The target is a bacterial CBS domain-containing protein.

Target sequence: MERLRSVTVREMMTPDPYVVTEGVELLAAMEMMRDHDIRQMPVVDEDGRLVGIVTDRDLRQALSPHLYTEHETGQDVLDAYETVGEVMVGEPVTVMPDDGLEEVVDILLSTKVGGLPVVDLENAPIGIVTYLDVLAVLQESFE

Starting antibody Fv, numbered sequentially along each chain: VH: QVQLQESGPGLVKPSETLSLTCSISGVSVKYNLWSWIRQSPGKGLEWIGYIQNGRRINYNPSLKSRLTISVDTSKNQFSLKITSVTAADTAVYYCASGDHNQPRVLQYWGQGTPVTVSS VL: EIVLTQSPATLSVSPGGRASLSCRASQSILRSLSWYQQKPGQAPRLVIYGAIKLATDISPRFSGSRSGTDFNLTISRMQSGDFAVYFCQQYKNPPRTFGQGTKLEIK

Backbone model:
């Protein structure tokens, strides 16, 4: 119990996440997620500061099922070229590397978000924390 | 169910400080993006500012020098202070918030509290 | 600062009719635009967010659209409860700003 209370976000996070900017097209973001086997990415502005988070589900829900088929319409093509900034969750809840495990657990239980961007003092994303990271910490406590 | 309720004095004298509190039920004040908005006949709806995660604050630049937005986690409340008020600060004041899926969108609103700045 | 210009200032529509309200942004805001309905003596109520998405518990008679920086709110088969003031709001960048409103009144 005392060890769990001393676990920090820095220790449990997945560091150095892949990021995208608001202007990246939906299809390009989906390909990046597929190519790197990730399900979510922080979204940053031109200065590298966090502005949002986007998930593979967000991208799939925005993309038309008819794109690149014989049933494609002009709207299907326009939808495929929408950008991450149009579908992302803007200004998401975040944590910082010195925050504790208890705060992470409280946020995840309170908000039902799938992942928490970890930001530094300049609001740049330096990691992601998910339920799996919490479970990994718990697993290690069983030694 | 999320519910918001503004409270505070309805009348404030010029040059004094306007203080309002928003009481929140149904969700913790710690984690949402909490906004203050006001509405006057002359200026319509005006965004005042917000506080997110109890620590990230953004103020409307036109009011910034006179504003303080803060959180009281023990009472599940957040507050607004505007110093050195004038008649231009007469308005109905609203607190508002989004949910965690759309933090920037104002899904939840208080009922509004009128504030008059008058001698 | 991003300016939102709503037109017309007042729109008269017969019950059962169709209304189309315009909001133009002074620069690109992507889809970061919401529409609010306000009846006298009440707080604003969210109708549309993300330019096109219907808010919870809002009739599908309401729809939003976007073409570049031009946004529209359309209300079909107008009912008595739809006559109100409508505001657009951008949430792309602070300071967040509102349009001046369009009053939708019975013809």
């Amino acid at each position: 119990m005392e060890r769990l209370r001393s676990v920090t976000v820095r220790e449990m996070m997945t560091p150095d996440p892949y990021v995208v900017t608001e202007g990246v097209e939906l299809l390009a973001a989906m390909e990046m997620m597929r190519d790197h086997d990730i399900r979510q990415m922080p979204v940053v502005d031109e200065d590298g500061r966090l502005v949002g988070i986007v998930t593979d589900r967000d991208l799939r829900q925005a993309l038309s099922p008819h794109l690149y088929t014989e049933h494609e319409t002009g709207q299907d093509v326009l939808d495929a070229y929408e950008t991450v900034g149009e579908v992302m969750v803007g200004e998401p809840v975040t944590v910082m590397p010195d925050d504790g495990l208890e705060e992470v657990v409280d946020i995840l239980l309170s908000t039902k978000v799938g992942g928490l961007p970890v930001v530094d003092l300049e609001n740049a994303p330096i990691g992601i924390v998910t339920y799996l990271d919490v479970l990994a910490v718990l697993q290690e406590s069983f030694e | 169910q999320v519910q918001l309720q503004e409270s505070g004095p309805g009348l404030v004298k010029p040059s004094e400080t306007l203080s309002l509190t928003c009481s929140i039920s149904g969700v913790s004040v710690k984690y949402n993006l909490w906004s203050w908005i006001r509405q006057s006949p002359g200026k319509g709806l005006e965004w005042i500012g917000y506080i997110q995660n109890g620590r990230r604050i953004n103020y409307n630049p036109s009011l910034k020098s006179r504003l303080t937005i803060s959180v009281d986690t023990s009472k599940n409340q957040f507050s607004l202070k505007i110093t050195s008020v004038t008649a231009a600060d007469t308005a109905v004041y609203y607190c508002a918030s989004g949910d965690h899926n759309q933090p920037r969108v104002l899904q939840y609103w208080g009922q509004g509290t009128p504030v008059t700045v008058s001698s | 600062e991003i300016v939102l210009t709503q037109s017309p200032a007042t729109l008269s529509v017969s019950p059962g009719g169709r209304a189309s309200l315009s909001c133009r942004a002074s620069q690109s805001i992507l889809r970061s635009l919401s529409w609010y309905q306000q009846k006298p003596g009440q707080a604003p109520r969210l109708v549309i967010y993300g330019a096109i998405k219907l808010a919870t518990d809002i009739s599908p008679r309401f729809s939003g659209s976007r073409s570049g920086t031009d946004f529209n709110l359309t209300i079909s088969r107008m009912q008595s409860g739809d006559f109100a003031v409508y505001f657009c709001q951008q949430y792309k960048n602070p300071p967040r700003t509102f349009g001046q409103g369009t009053k939708l009144e019975i013809k």

All structures and outcomes here are computed predictions, with no laboratory measurement behind them.

## Light-chain R31S

Adding light-chain R31S should make binding tighter. In CDR-L1, Arg31 forms a salt bridge with target Glu82 and contacts Glu86. Ser31 gives up the bridge but hydrogen-bonds to Glu86 and packs against target Tyr81, which light-chain Gly50, Ile52 and Lys53 now also reach. The smaller side chain probably lets CDR-L2 approach that ring. This variant becomes the parent sequence.

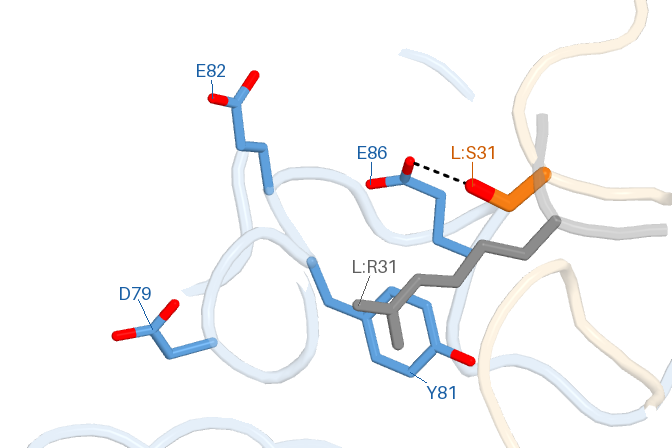
Light-chain R31S near target Tyr81, Glu82 and Glu86, with the old side chain gray, the new one orange and target residues blue. Each close-up shows one of several predicted models, with close polar atoms joined by dashes; only those that persist from model to model count as bonds in the text.

## Heavy-chain N53H and P103R, light-chain I52L

The variant with heavy-chain N53H and P103R and light-chain I52L is predicted to bind far more weakly than the parent sequence. In the parent, Asn53 hydrogen-bonds to the target's Thr94 backbone, Pro103 rests against target Val89, and Ile52 against target Tyr81. No reliable bound structure emerges, so no single substitution can be blamed. All are dropped.

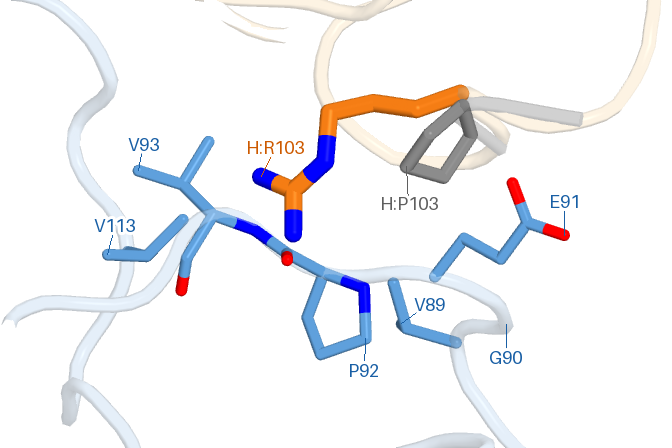
Heavy-chain P103R near target Val89 and Glu91, overlaid on the parent's pose.

## Heavy-chain Q52L and R56H, light-chain S31Y

With heavy-chain Q52L and R56H and light-chain S31Y included, the binder is expected to fall far below the parent sequence. Leucine cannot make Gln52's hydrogen bond to the target's Glu91 backbone, and tyrosine may crowd Ser31's place beside target Tyr81 and Glu86. Arg56 only grazes the target here. The variant cannot be placed confidently, leaving these explanations tentative, and is discarded.

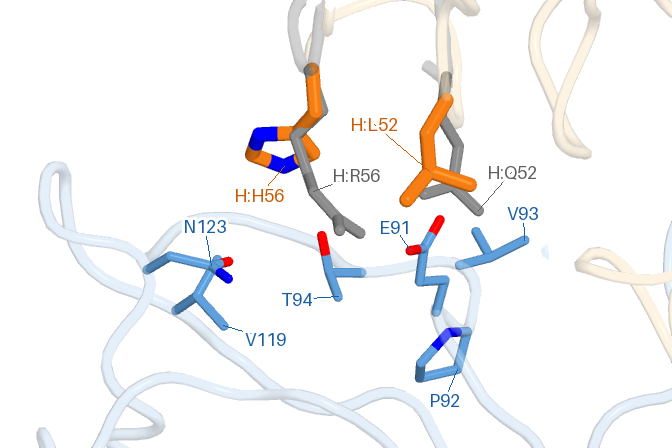
Heavy-chain R56H and Q52L near target Glu91, Pro92 and Asn123, overlaid on the parent's pose.

## Light-chain R96M

Light-chain R96M brings a large predicted loss in affinity. Arg96 in CDR-L3 forms a salt bridge with target Glu91, which neutral methionine cannot reproduce. This change alone leaves no convincing binding mode, suggesting that the charge pair anchors the interface. Arg96 stays.

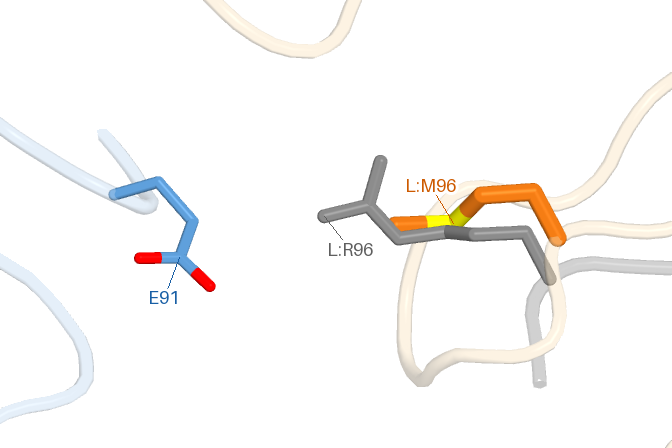
Light-chain R96M beside target Glu91.

## Heavy-chain H100Q

Adding heavy-chain H100Q should make binding much weaker. His100 in CDR-H3 lies against target Thr111, while the glutamine variant has no dependable placement. The flat ring may fit better or support the loop, but that modest contact does not explain so large an effect. His100 is retained.

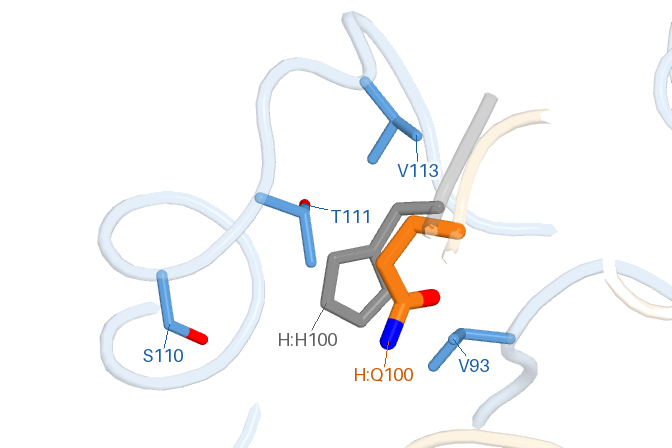
Heavy-chain H100Q near target Ser110, Thr111 and Val113.

## Light-chain K53W

The light-chain K53W variant is modelled as roughly equivalent to the parent sequence. Lys53 in CDR-L2 packs against target Tyr81, and tryptophan does so with an added hydrogen bond. Neighboring residues gain contacts with target Ala80, but light-chain Ser31 loses its bond to target Glu86. These changes may cancel out, and Lys53 stays.

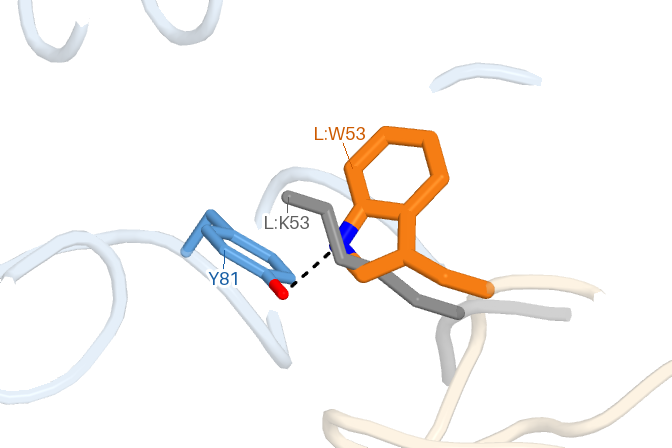
Light-chain K53W beside target Tyr81.

## Heavy-chain N53Q

With heavy-chain N53Q included, the binder is predicted to outbind the parent sequence. Gln53 in CDR-H2 preserves asparagine's hydrogen bond to the target's Thr94 backbone and adds packing against Val93. Heavy-chain Arg55 trades its salt bridge with target Asp99 for hydrogen bonds to Thr94, and heavy-chain Tyr31 reaches target Thr111. The longer amide seems to fit this strand better. N53Q joins the parent sequence.

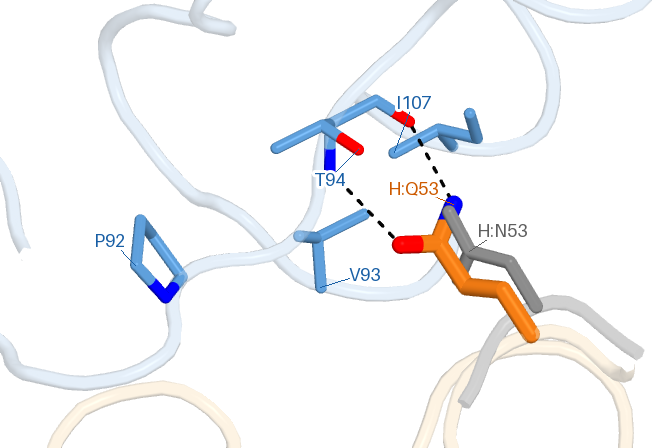
Heavy-chain N53Q near target Val93 and Thr94.

## Heavy-chain Y31R and L33M, light-chain R96N

Combining heavy-chain Y31R and L33M with light-chain R96N gives a steep computed loss in affinity. In the parent, Tyr31 hydrogen-bonds to target Asp106 and covers Ile107, Ser110 and Thr111, while Leu33 and Arg96 engage target Glu91. The variant's position on the target is unresolved. Losing Arg96 could suffice, as R96M suggests, but the effects are inseparable. None is kept.

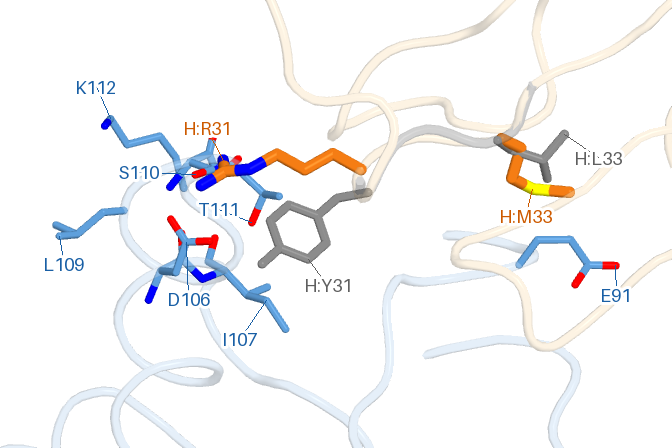
Heavy-chain Y31R and L33M near target Glu91, Asp106 and Ile107, overlaid on the parent's pose.

## Light-chain L30G

Adding light-chain L30G should leave binding about the same. Leu30 in CDR-L1 packs against target Gly85 and Glu86, whereas glycine only brushes Glu86. That packing apparently contributes little. The parent sequence keeps Leu30.

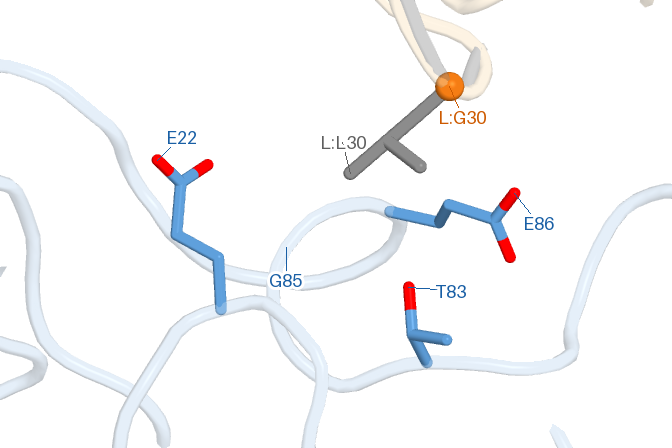
Light-chain L30G near target Gly85 and Glu86.

## Heavy-chain Y31D

The heavy-chain Y31D variant is predicted to be a far weaker binder than the parent sequence. Tyr31 in CDR-H1 spans the target helix from Asp106 to Thr111. Aspartate removes the ring and would put a negative charge near target Asp106, either of which could explain why no credible complex is found. Tyr31 stays.

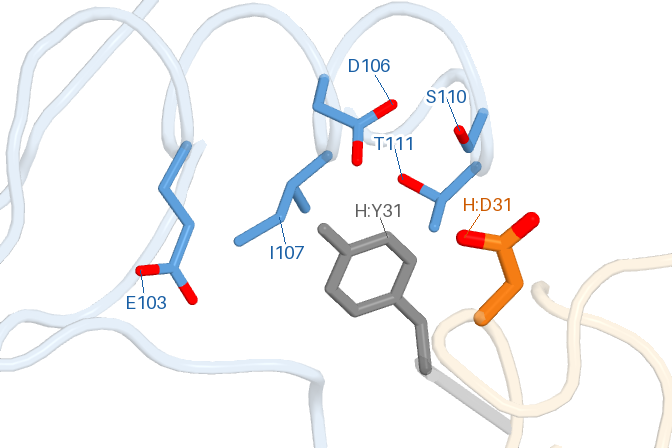
Heavy-chain Y31D near target Asp106, Ile107 and Ser110, overlaid on the parent's pose.

## Heavy-chain K30R, Y31I and R56Q

With heavy-chain K30R, Y31I and R56Q included, the binder should greatly underperform the parent sequence. Lys30's salt bridge to target Asp106 gives way to Arg30's glancing contact with Glu103. Of Tyr31's helix contacts, isoleucine keeps only target Thr111. Arg56, which in this parent pairs with target Glu91 and the Pro92 backbone, becomes a glutamine bonded to target Asn123. The lost packing and charge pairs may all contribute, and the set is discarded.

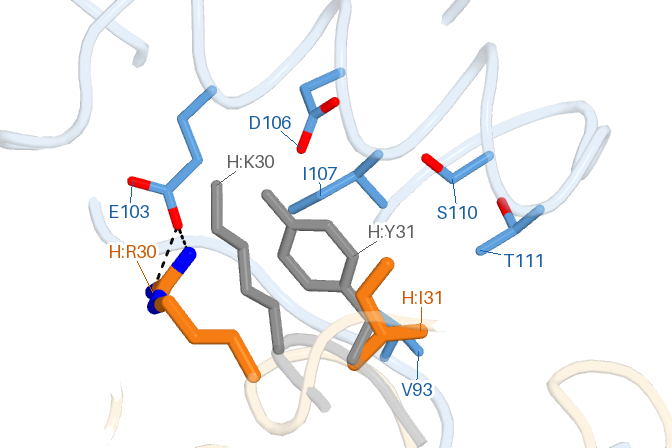
Heavy-chain Y31I and K30R near target Glu103, Asp106 and Thr111.

## Light-chain K92R

Light-chain K92R produces essentially no change in predicted affinity. Both residues form a salt bridge from CDR-L3 to target Glu22, so either positive side chain seems adequate, although light-chain Leu30 loses contact with target Gly85. Lys92 remains.

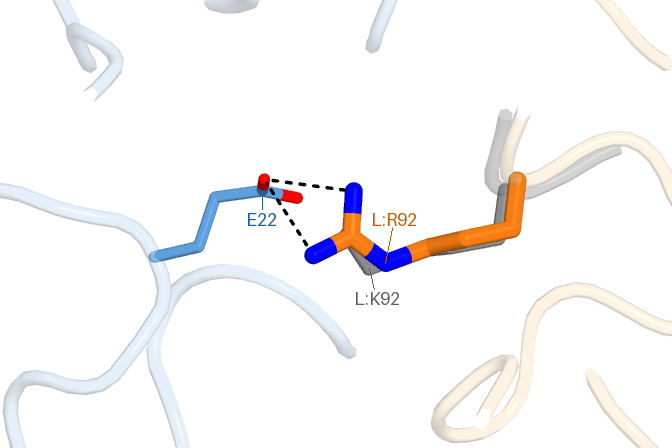
Light-chain K92R beside target Glu22.

## Heavy-chain S28T and G54S, light-chain S32A

Adding heavy-chain S28T and G54S with light-chain S32A should tighten binding. None of the original residues contacts the target consistently, and afterward only Thr28 brushes target Ser110. The contacts do not explain the gain, which might reflect loop shape and cannot be assigned to one substitution. All three enter the parent sequence.

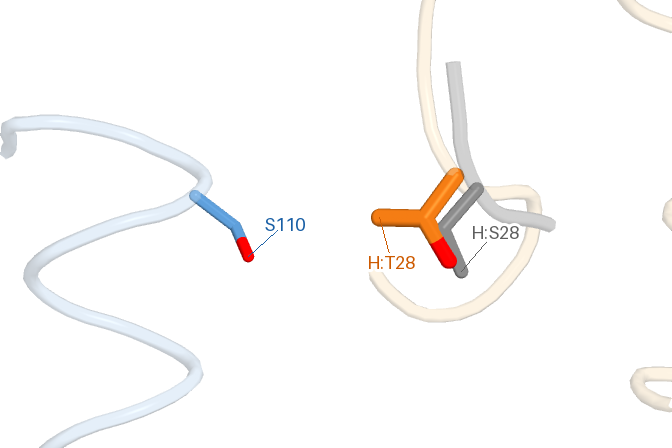
Heavy-chain S28T beside target Ser110.

## Heavy-chain Y50F and R104K, light-chain S31R

The variant with heavy-chain Y50F and R104K and light-chain S31R is modelled as a much weaker binder than the parent sequence. Phe50 lacks the hydroxyl that bonds Tyr50 to target Glu91, while Lys104 keeps arginine's packing against target Gly90 and Glu91. Arg31 regains its salt bridge to target Glu82, but it and light-chain Gly50 and Ile52 lose contact with target Tyr81. Reversing R31S plausibly contributes, as may the missing hydroxyl. None is carried forward.

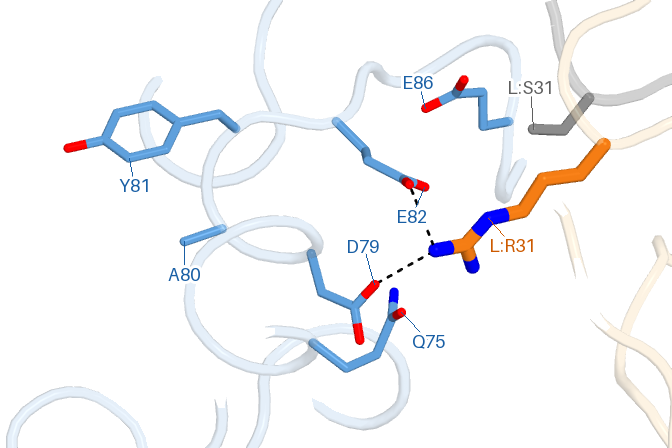
Light-chain S31R near target Tyr81, Glu82 and Glu86.

## Heavy-chain N101M

With heavy-chain N101M included, the binder is expected to track the parent sequence closely. Asn101 in CDR-H3 only skims target Val89, and methionine adds just a light touch on Val113, probably too little to bury useful hydrophobic surface. Asn101 stays.

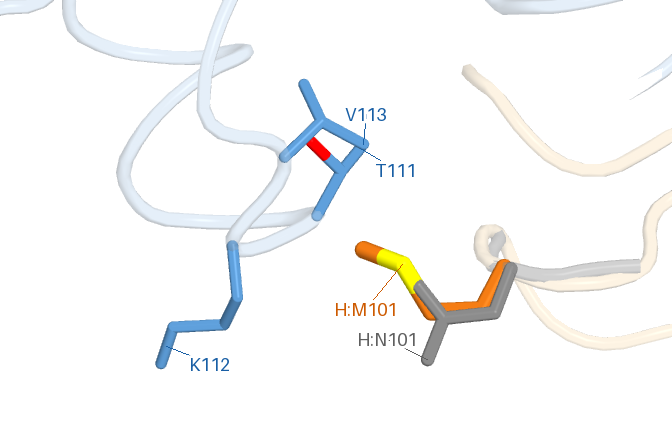
Heavy-chain N101M near target Thr111, Lys112 and Val113.

## Light-chain K53R

Light-chain K53R leaves computed affinity about unchanged. Arginine keeps lysine's packing against target Tyr81 and adds a hydrogen bond, while heavy-chain Tyr31 and light-chain Leu30 lose contact with target Val93 and Gly85, respectively. As with tryptophan, the extra bond brings no apparent net benefit. Lys53 is retained.

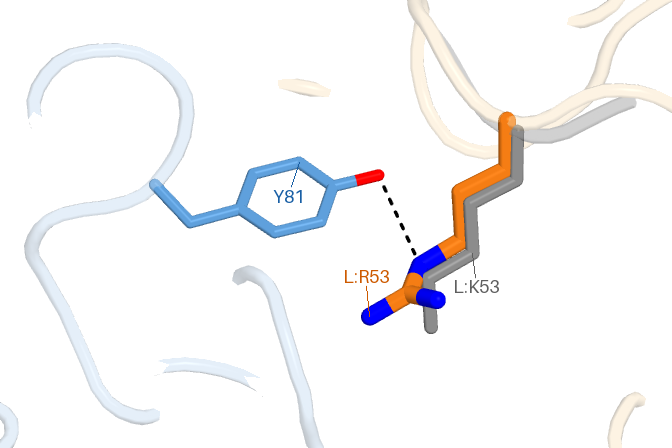
Light-chain K53R beside target Tyr81.

## Overall best design

The best design carries heavy-chain S28T, N53Q and G54S and light-chain R31S and S32A. It is predicted to bind far better than the starting antibody, with moderate confidence in the interface.

Final sequence: VH: QVQLQESGPGLVKPSETLSLTCSISGVTVKYNLWSWIRQSPGKGLEWIGYIQQSRRINYNPSLKSRLTISVDTSKNQFSLKITSVTAADTAVYYCASGDHNQPRVLQYWGQGTPVTVSS VL: EIVLTQSPATLSVSPGGRASLSCRASQSILSALSWYQQKPGQAPRLVIYGAIKLATDISPRFSGSRSGTDFNLTISRMQSGDFAVYFCQQYKNPPRTFGQGTKLEIK

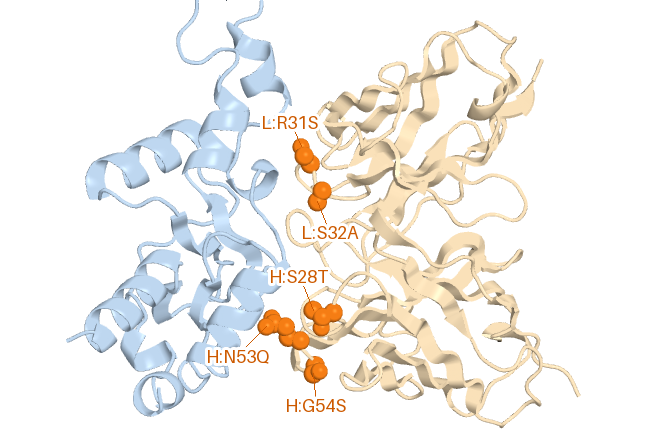
The final complex, with the target pale blue, the binder pale orange and side chains that differ from the start as orange spheres.

## What the target wants

The predictions favor surrounding target Glu91 with positive charges and hydrogen-bond donors. Light-chain Arg96 has the clearest support, while heavy-chain Tyr50, Gln52 and Arg56 are changed only in combinations. Along the target's Asp106 to Thr111 helix, they favor the rings of heavy-chain Tyr31 and His100, with heavy-chain Lys30 pairing with Asp106. Glutamine at heavy-chain 53 suits target Val93 and Thr94, and a small polar serine at light-chain 31 appears to make room for contacts with target Tyr81.

Light-chain 30, 53 and 92 and heavy-chain 101 tolerate the substitutions tried without predicted gain. The models argue against removing the charge at light-chain 96, replacing the rings at heavy-chain 31 or 100, and, less directly, placing a bulky side chain at light-chain 31.